Biochemist: The target is Mini-ribonuclease 3 from Eubacteriales, possibly a single domain of it, with this sequence: MTPAALAYLGDSVIEVLARELLVEKGIPDSARLNTAAAKYVRATAQSEAVERLSSVMNDAEAAVYRRGRNVGHTNTPRSASAAEYRRATGMEALFGWLWLGGDEGRARARELFDIAYEENNENDSEVQNV

The starting minibinder is: QNLLLLRVRSMSPAELIDYIGEEHDLAIRRHRERVEALRAAGGPDAERRIERLRARHKVLREAMEKLEEEAPQGGDPEKIAAVIEFARQ

Predicted structure:
């Protein structure tokens, strides 16, 4: 399984987890849901989120992240640096790999998602309460 | 002592991408650990020291991102070595 294929799957995994979280928070409006979800899935957001995983990834997870981080890209979005885009791709590869790991892998993906997005989750709760 | 410079000079662009990316991730980890240690220790100067760490990390992040942008073209070994030395401090 190539790092690019893992990142391809992981893009959807992260989006599913983000959307699940936001719906469970009770955000009622599809426009607000879309806006909130974008703050999780943008390359800059994923790059920041994966920084929070640096001390909690085990060796196998770190290796998958590293392989995804090193995938070459010819078209980097203007809103993200090359470094940010590489780290986001590494995070996506990690989540794709975990998702293919059955029930244990999916449970781990949910655990890491919560750690990675701790600040986003807090911000969404505060906005919802205002 | 130019062992880091000699190592960097021997790297292909693909090796530089991997090496610089890993050093950047390690620098991020060190920064987060230092901030957490200052928060745990507390004291009258903790916020000021954390602010100084964040200012340093912003400068380092900008330098590391530039290296990562340039690495596919081989980069400048002296610049790479100097930035990585700074990162490891």

Structural biologist: Every structure and binding outcome here comes from prediction, and nothing is measured.

Biochemist: The first trial makes D18N+E22D+I28M+R32W, all in the binder's second helix. How does it compare with the start?

Structural biologist: It is more likely to bind, by the model, and becomes the incumbent. Binder R32 sits against the target's R52, positive beside positive. W32 removes that repulsion, packs against target E51 and R52, and hydrogen-bonds to the E51 backbone. M28 keeps the isoleucine's contact with E51 and also reaches target R87.

N18 gives up the aspartate's salt bridges to target R66 and R69, but keeps its backbone hydrogen bond to R69, still rests against N70, and adds a hydrogen bond to R86. Meanwhile D22 pairs with R66 as well as R69, where E22 reaches only R69. The mutations arrive together, so none can take the credit alone.

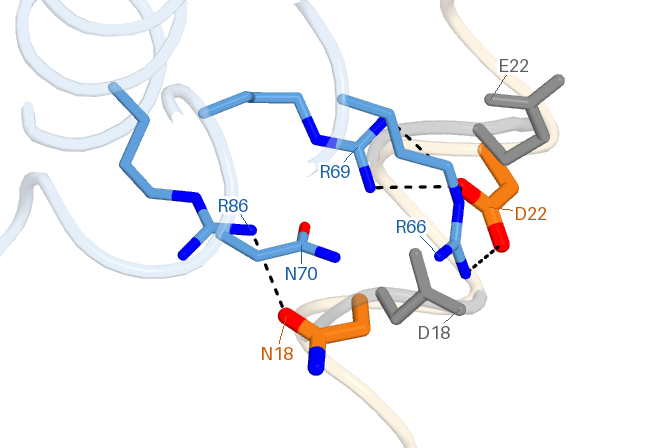
D18N and E22D near target R66, R69, N70 and R86, with old side chains in gray, new ones in orange and target residues in blue. In every panel, a dashed line is a polar contact in that particular model; the text goes by what most predictions agree on, which may be fewer bonds.

Biochemist: What does L53E do, in the binder's third helix?

Structural biologist: It is predicted to weaken binding, so the incumbent stays. Neither leucine nor glutamate has a lasting contact with the target, so the interface doesn't explain the loss. The leucine may help the binder's own helices pack, but that is a guess.

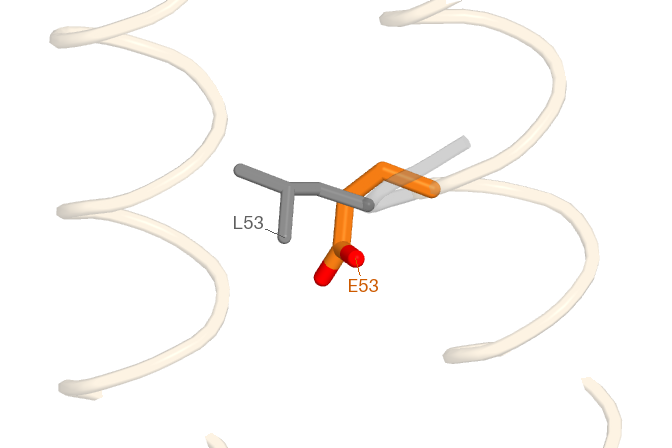
L53E, with no target residue near enough to be drawn.

Biochemist: And R29E, back in the second helix?

Structural biologist: The model makes that far less likely to bind, and it is dropped. Binder R29 lies against target S54 and hydrogen-bonds to its backbone. With glutamate there is no reliable placement of the binder to inspect. Plausibly a shorter, negative side chain is a poor partner for a backbone carbonyl, to which it cannot donate a hydrogen bond.

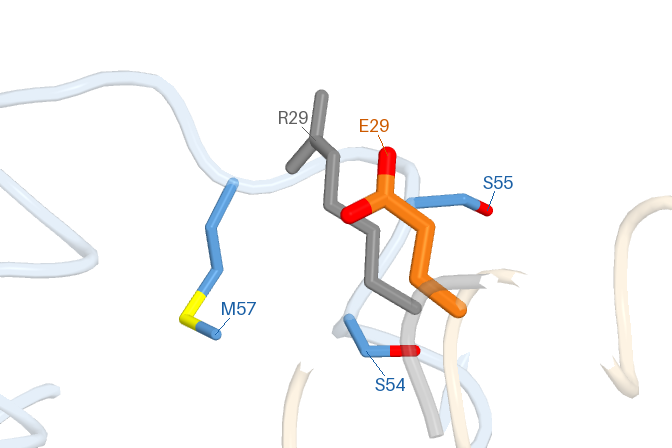
R29E beside target S54, S55 and M57.

Biochemist: Next is R61Y, in the third helix.

Structural biologist: Predicted binding weakens sharply, and the incumbent stands. Binder R61 forms a salt bridge with target E51, while the tyrosine variant has no dependable bound structure. I infer that a rigid, neutral ring is a poor substitute for a flexible cation next to that glutamate.

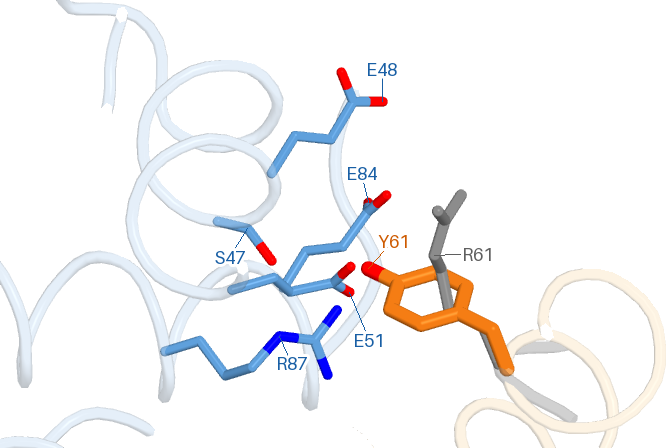
R61Y laid onto the earlier design's pose, near target S47, E48, E51, E84 and R87.

Biochemist: What about reversing the charge with D22R?

Structural biologist: That design is much less likely to bind, by the model, and is set aside. Binder D22 pairs with the target's R66 and R69. The variant cannot be placed with confidence, but an arginine here would forfeit those salt bridges and face other arginines, so repulsion is a likely cause.

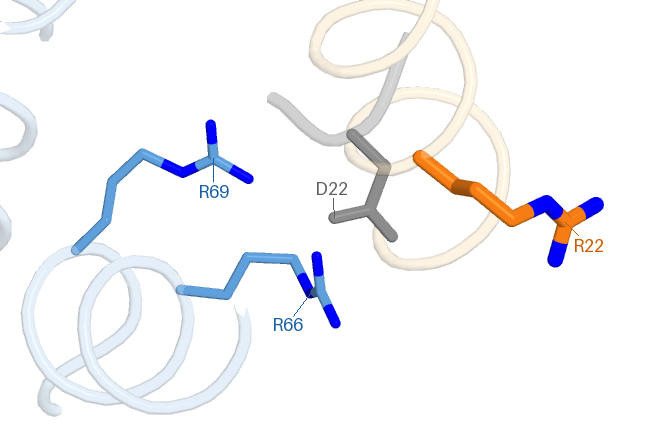
D22R next to target R66 and R69.

Biochemist: How does N18L+E33S+E36I+E68M fare?

Structural biologist: It is predicted to bind more weakly, so the incumbent is kept. Binder L18 still touches target N70, but the hydrogen bonds to R69 and R86 are gone. I36 loses the glutamate's hydrogen bond to target S55, and position 33 only grazes that serine before and after. In the third helix, M68 still rests on target A83 but cannot keep E68's salt bridge to R86. Trading polar partnerships for greasy side chains probably costs something, though the blame can't be divided.

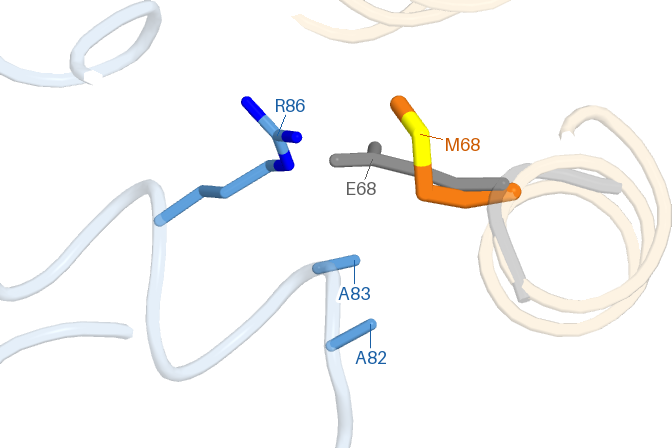
E68M near target A82, A83 and R86.

Biochemist: What happens with E36Y alone?

Structural biologist: It strengthens predicted binding and gives a new incumbent. Binder position 36 exchanges its hydrogen bond to target S55 for one to the backbone of R52. Elsewhere, binder E33 settles against S55, and binder R39 forms a salt bridge with target E118. Tyrosine offers a broad ring with a hydrogen-bond donor at its tip, which may suit this spot where a target helix runs into a loop. The isoleucine tried earlier has neither feature.

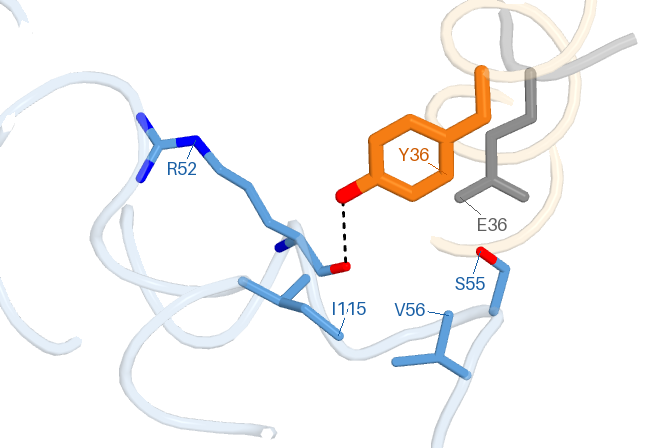
E36Y among target R52, S55, V56 and I115.

Biochemist: Then comes E85A, in the binder's fourth helix.

Structural biologist: The design is about as likely to bind as the incumbent, by the model, and the mutation isn't kept. Neither side chain holds a contact with the target. Binder H24 now packs against target R87, with no evident benefit.

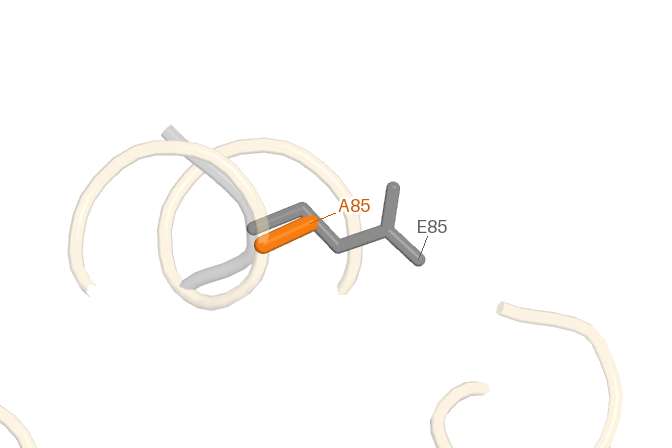
E85A, with no target residue close enough to show.

Biochemist: What does the model say about R29K?

Structural biologist: Predicted binding is essentially unchanged, so arginine stays. Binder K29 loses the hydrogen bond to the target's S54 backbone but still lies against S54 and S55. That particular bond therefore seems dispensable. Set beside the glutamate result, this suggests that a long, positive side chain is what counts.

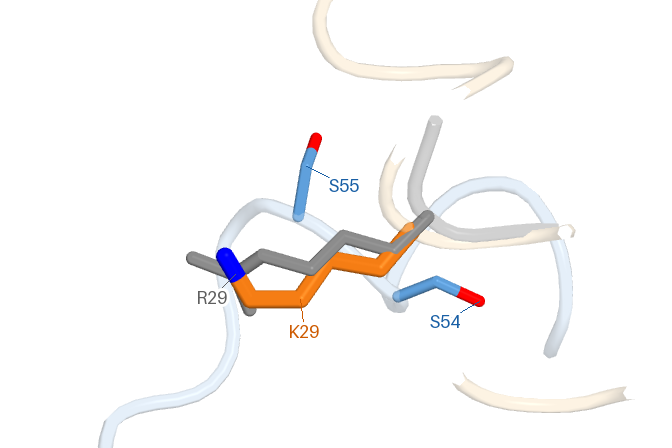
R29K against target S54 and S55.

Biochemist: And H24E, in the second helix?

Structural biologist: It makes no real difference to predicted binding and isn't carried forward. Binder H24 hydrogen-bonds to target R87, and E24 turns that into a salt bridge. A charge pair looks attractive on paper, but the cost of stripping water from the charges may cancel the gain.

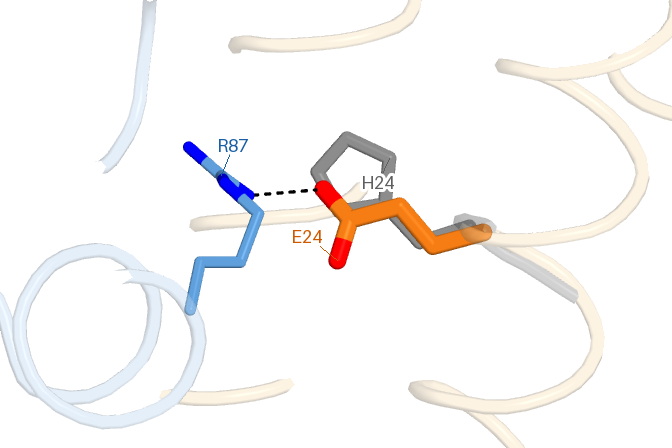
H24E beside target R87.

Biochemist: What follows from R39G?

Structural biologist: The binder becomes less likely to bind, by the model, and R39 is retained. That arginine forms salt bridges with target E118 and E119, whereas glycine has no lasting contact. A new pairing of binder R61 with target E48 doesn't make up for it. The lost charge is a plausible cause, and glycine may also loosen the second helix.

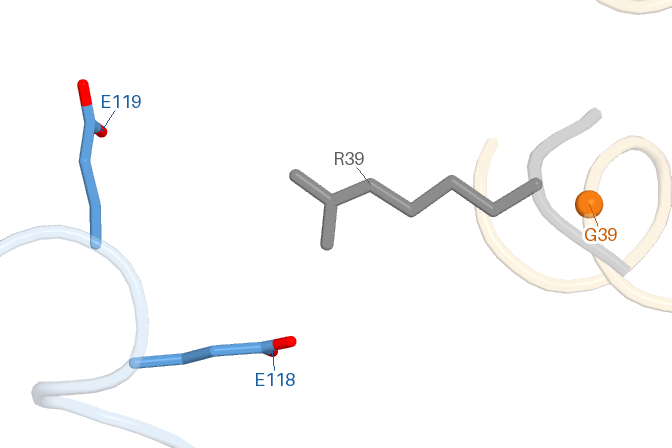
R39G near target E118 and E119.

Biochemist: How about E65D, in the third helix?

Structural biologist: This is predicted to strengthen binding, and it becomes the incumbent. Binder E65 packs on target A83 and pairs with R87, but also sits near the negative E84. Aspartate, one methylene shorter, keeps the A83 contact and the salt bridge without that close approach. Relief of repulsion is the likely gain, even though binder H24 loses its hydrogen bond to R87.

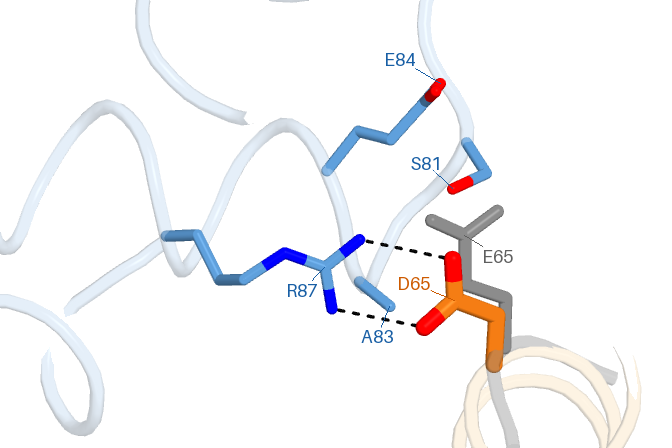
E65D among target S81, A83, E84 and R87.

Biochemist: Next, D22N swaps an acid for its amide.

Structural biologist: By the model, the design is far less likely to bind, and it is discarded. In place of salt bridges to target R66 and R69, binder N22 manages only a hydrogen bond to R69. Binder N18 also loses its hold on target R69, N70 and R86. Asparagine is nearly the same shape as aspartate, so together with D22R this points to the negative charge as the anchor for this end of the helix.

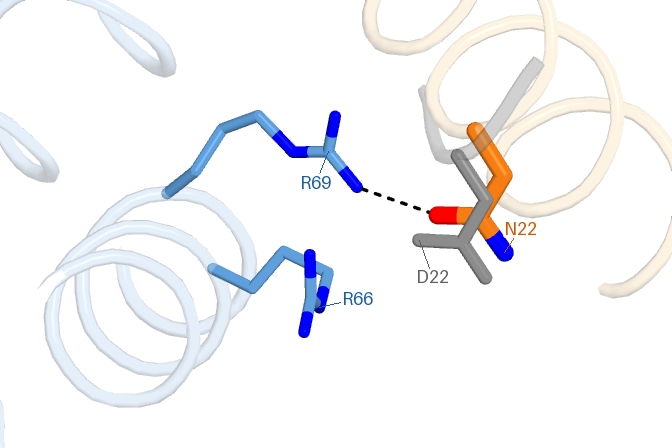
D22N facing target R66 and R69.

Biochemist: What is the outcome of I17Q+R29K+E33W+R61M?

Structural biologist: There is a large drop in predicted binding, and the incumbent holds. Binder Q17 packs against target R86, which isoleucine only brushes. But K29 keeps just the S54 contact, W33 loses the glutamate's contact with S55, and M61 hardly reaches target E51, where arginine makes a salt bridge. Binder Y36 also loses its hydrogen bond to target R52, and R39 its pairing with E118. R29K is harmless alone in its earlier trial, and R61Y makes me suspect R61M, but this trial doesn't isolate it.

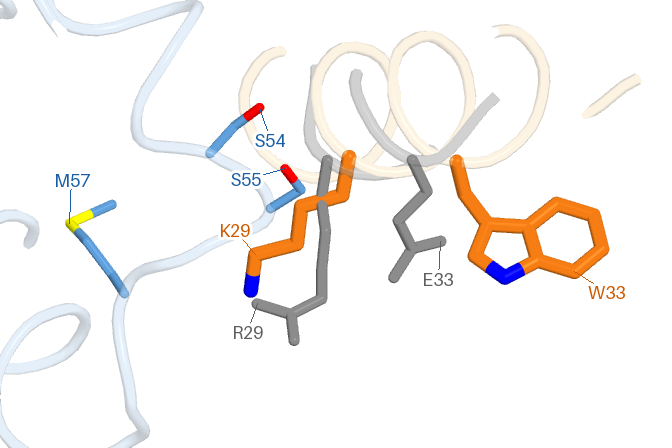
R29K and E33W near target S54, S55 and M57.

Biochemist: And G21D+R29L+Y36V+R39S, all along the second helix?

Structural biologist: That set is predicted to weaken binding greatly and is dropped. No trustworthy complex emerges, so I can only describe what is at stake. Binder G21 makes a backbone hydrogen bond to target R69, and a side chain there might crowd it. Leucine removes R29's charge beside target S54 and S55. Valine cannot copy Y36's hydrogen bond to R52 and may not reach V56, and serine gives up R39's salt bridge to E118. Any of these could contribute.

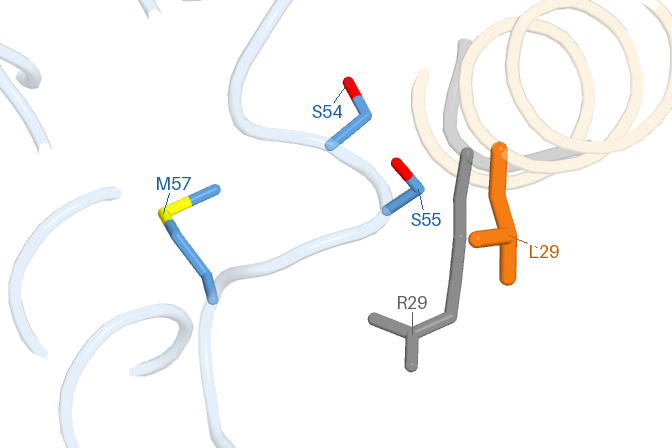
R29L by target S54, S55 and M57.

Biochemist: What does R29K do by itself, now that the incumbent carries D65?

Structural biologist: The likelihood of binding stays about level, by the model, and R29 remains. As before, lysine keeps the packing against target S54 and S55 and lacks the backbone hydrogen bond.

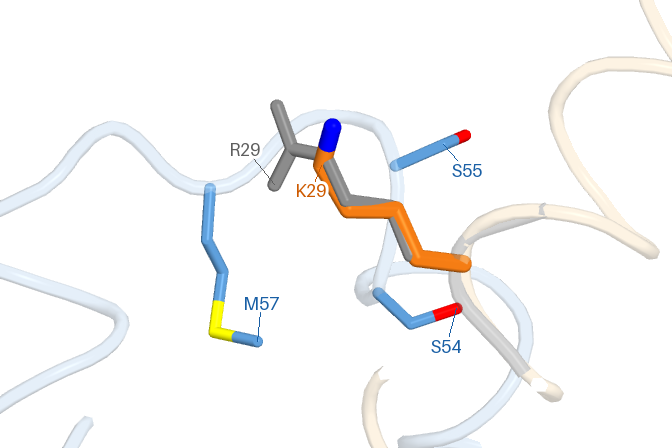
R29K alongside target S54, S55 and M57.

Biochemist: And H24Q?

Structural biologist: Predicted binding hardly moves, so the incumbent is unchanged. Binder H24 now only skims target R87, and glutamine restores a hydrogen bond to it. Binder D25 also packs against target R69, and R39 picks up E119. As with H24E, a better-looking contact brings no advantage, which suggests position 24 contributes little.

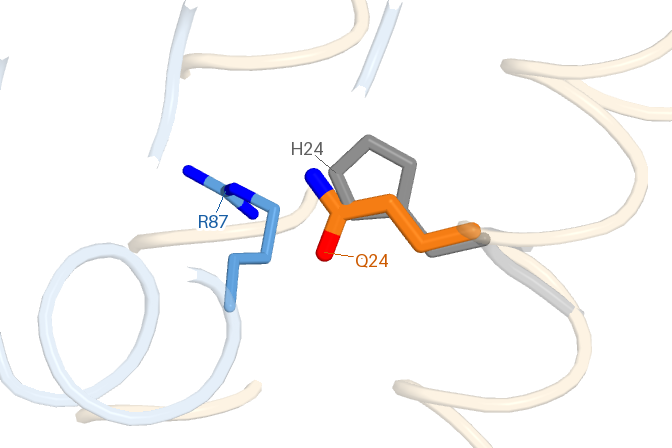
H24Q next to target R87.

Biochemist: Which design is the best overall?

Structural biologist: The one carrying D18N+E22D+I28M+R32W+E36Y+E65D. By the model it is far more likely to bind than the start, and its interface is predicted with confidence. Its sequence is: QNLLLLRVRSMSPAELINYIGDEHDLAMRRHWERVYALRAAGGPDAERRIERLRARHKVLREAMDKLEEEAPQGGDPEKIAAVIEFARQ

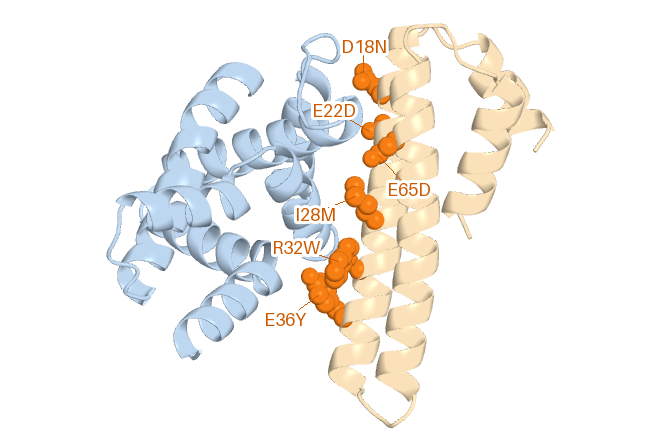
The final complex, with the target in pale blue, the binder in pale orange and side chains that differ from the start as orange spheres.

Biochemist: So what does this target want from a binder?

Structural biologist: The predictions favor a second and third helix whose charges match the target patch by patch. The target's R66 and R69 call for an acid at binder position 22, supported by D25, with N18 and G21 hydrogen-bonding nearby. Target R86 and R87 pair with binder E68 and D65, where the shorter acid stays clear of E84. Target E51 takes binder R61 and H57, while E118 and E119 take binder R39 and R54.

Along the target's stretch from E51 to V56, the predictions favor a long cation at binder position 29, arginine or lysine, and aromatics that can hydrogen-bond to backbone. Y36 is supported on its own, while W32 and the adjacent M28 are supported only as part of a group. Positions 24 and 85 tolerate the substitutions tried.

They disfavor neutralizing or reversing the charge at 22, an acid at 29, removing the arginine at 39 or 61, and placing like charges together. They also favor leaving L53 in place, although it has no steady contact with the target.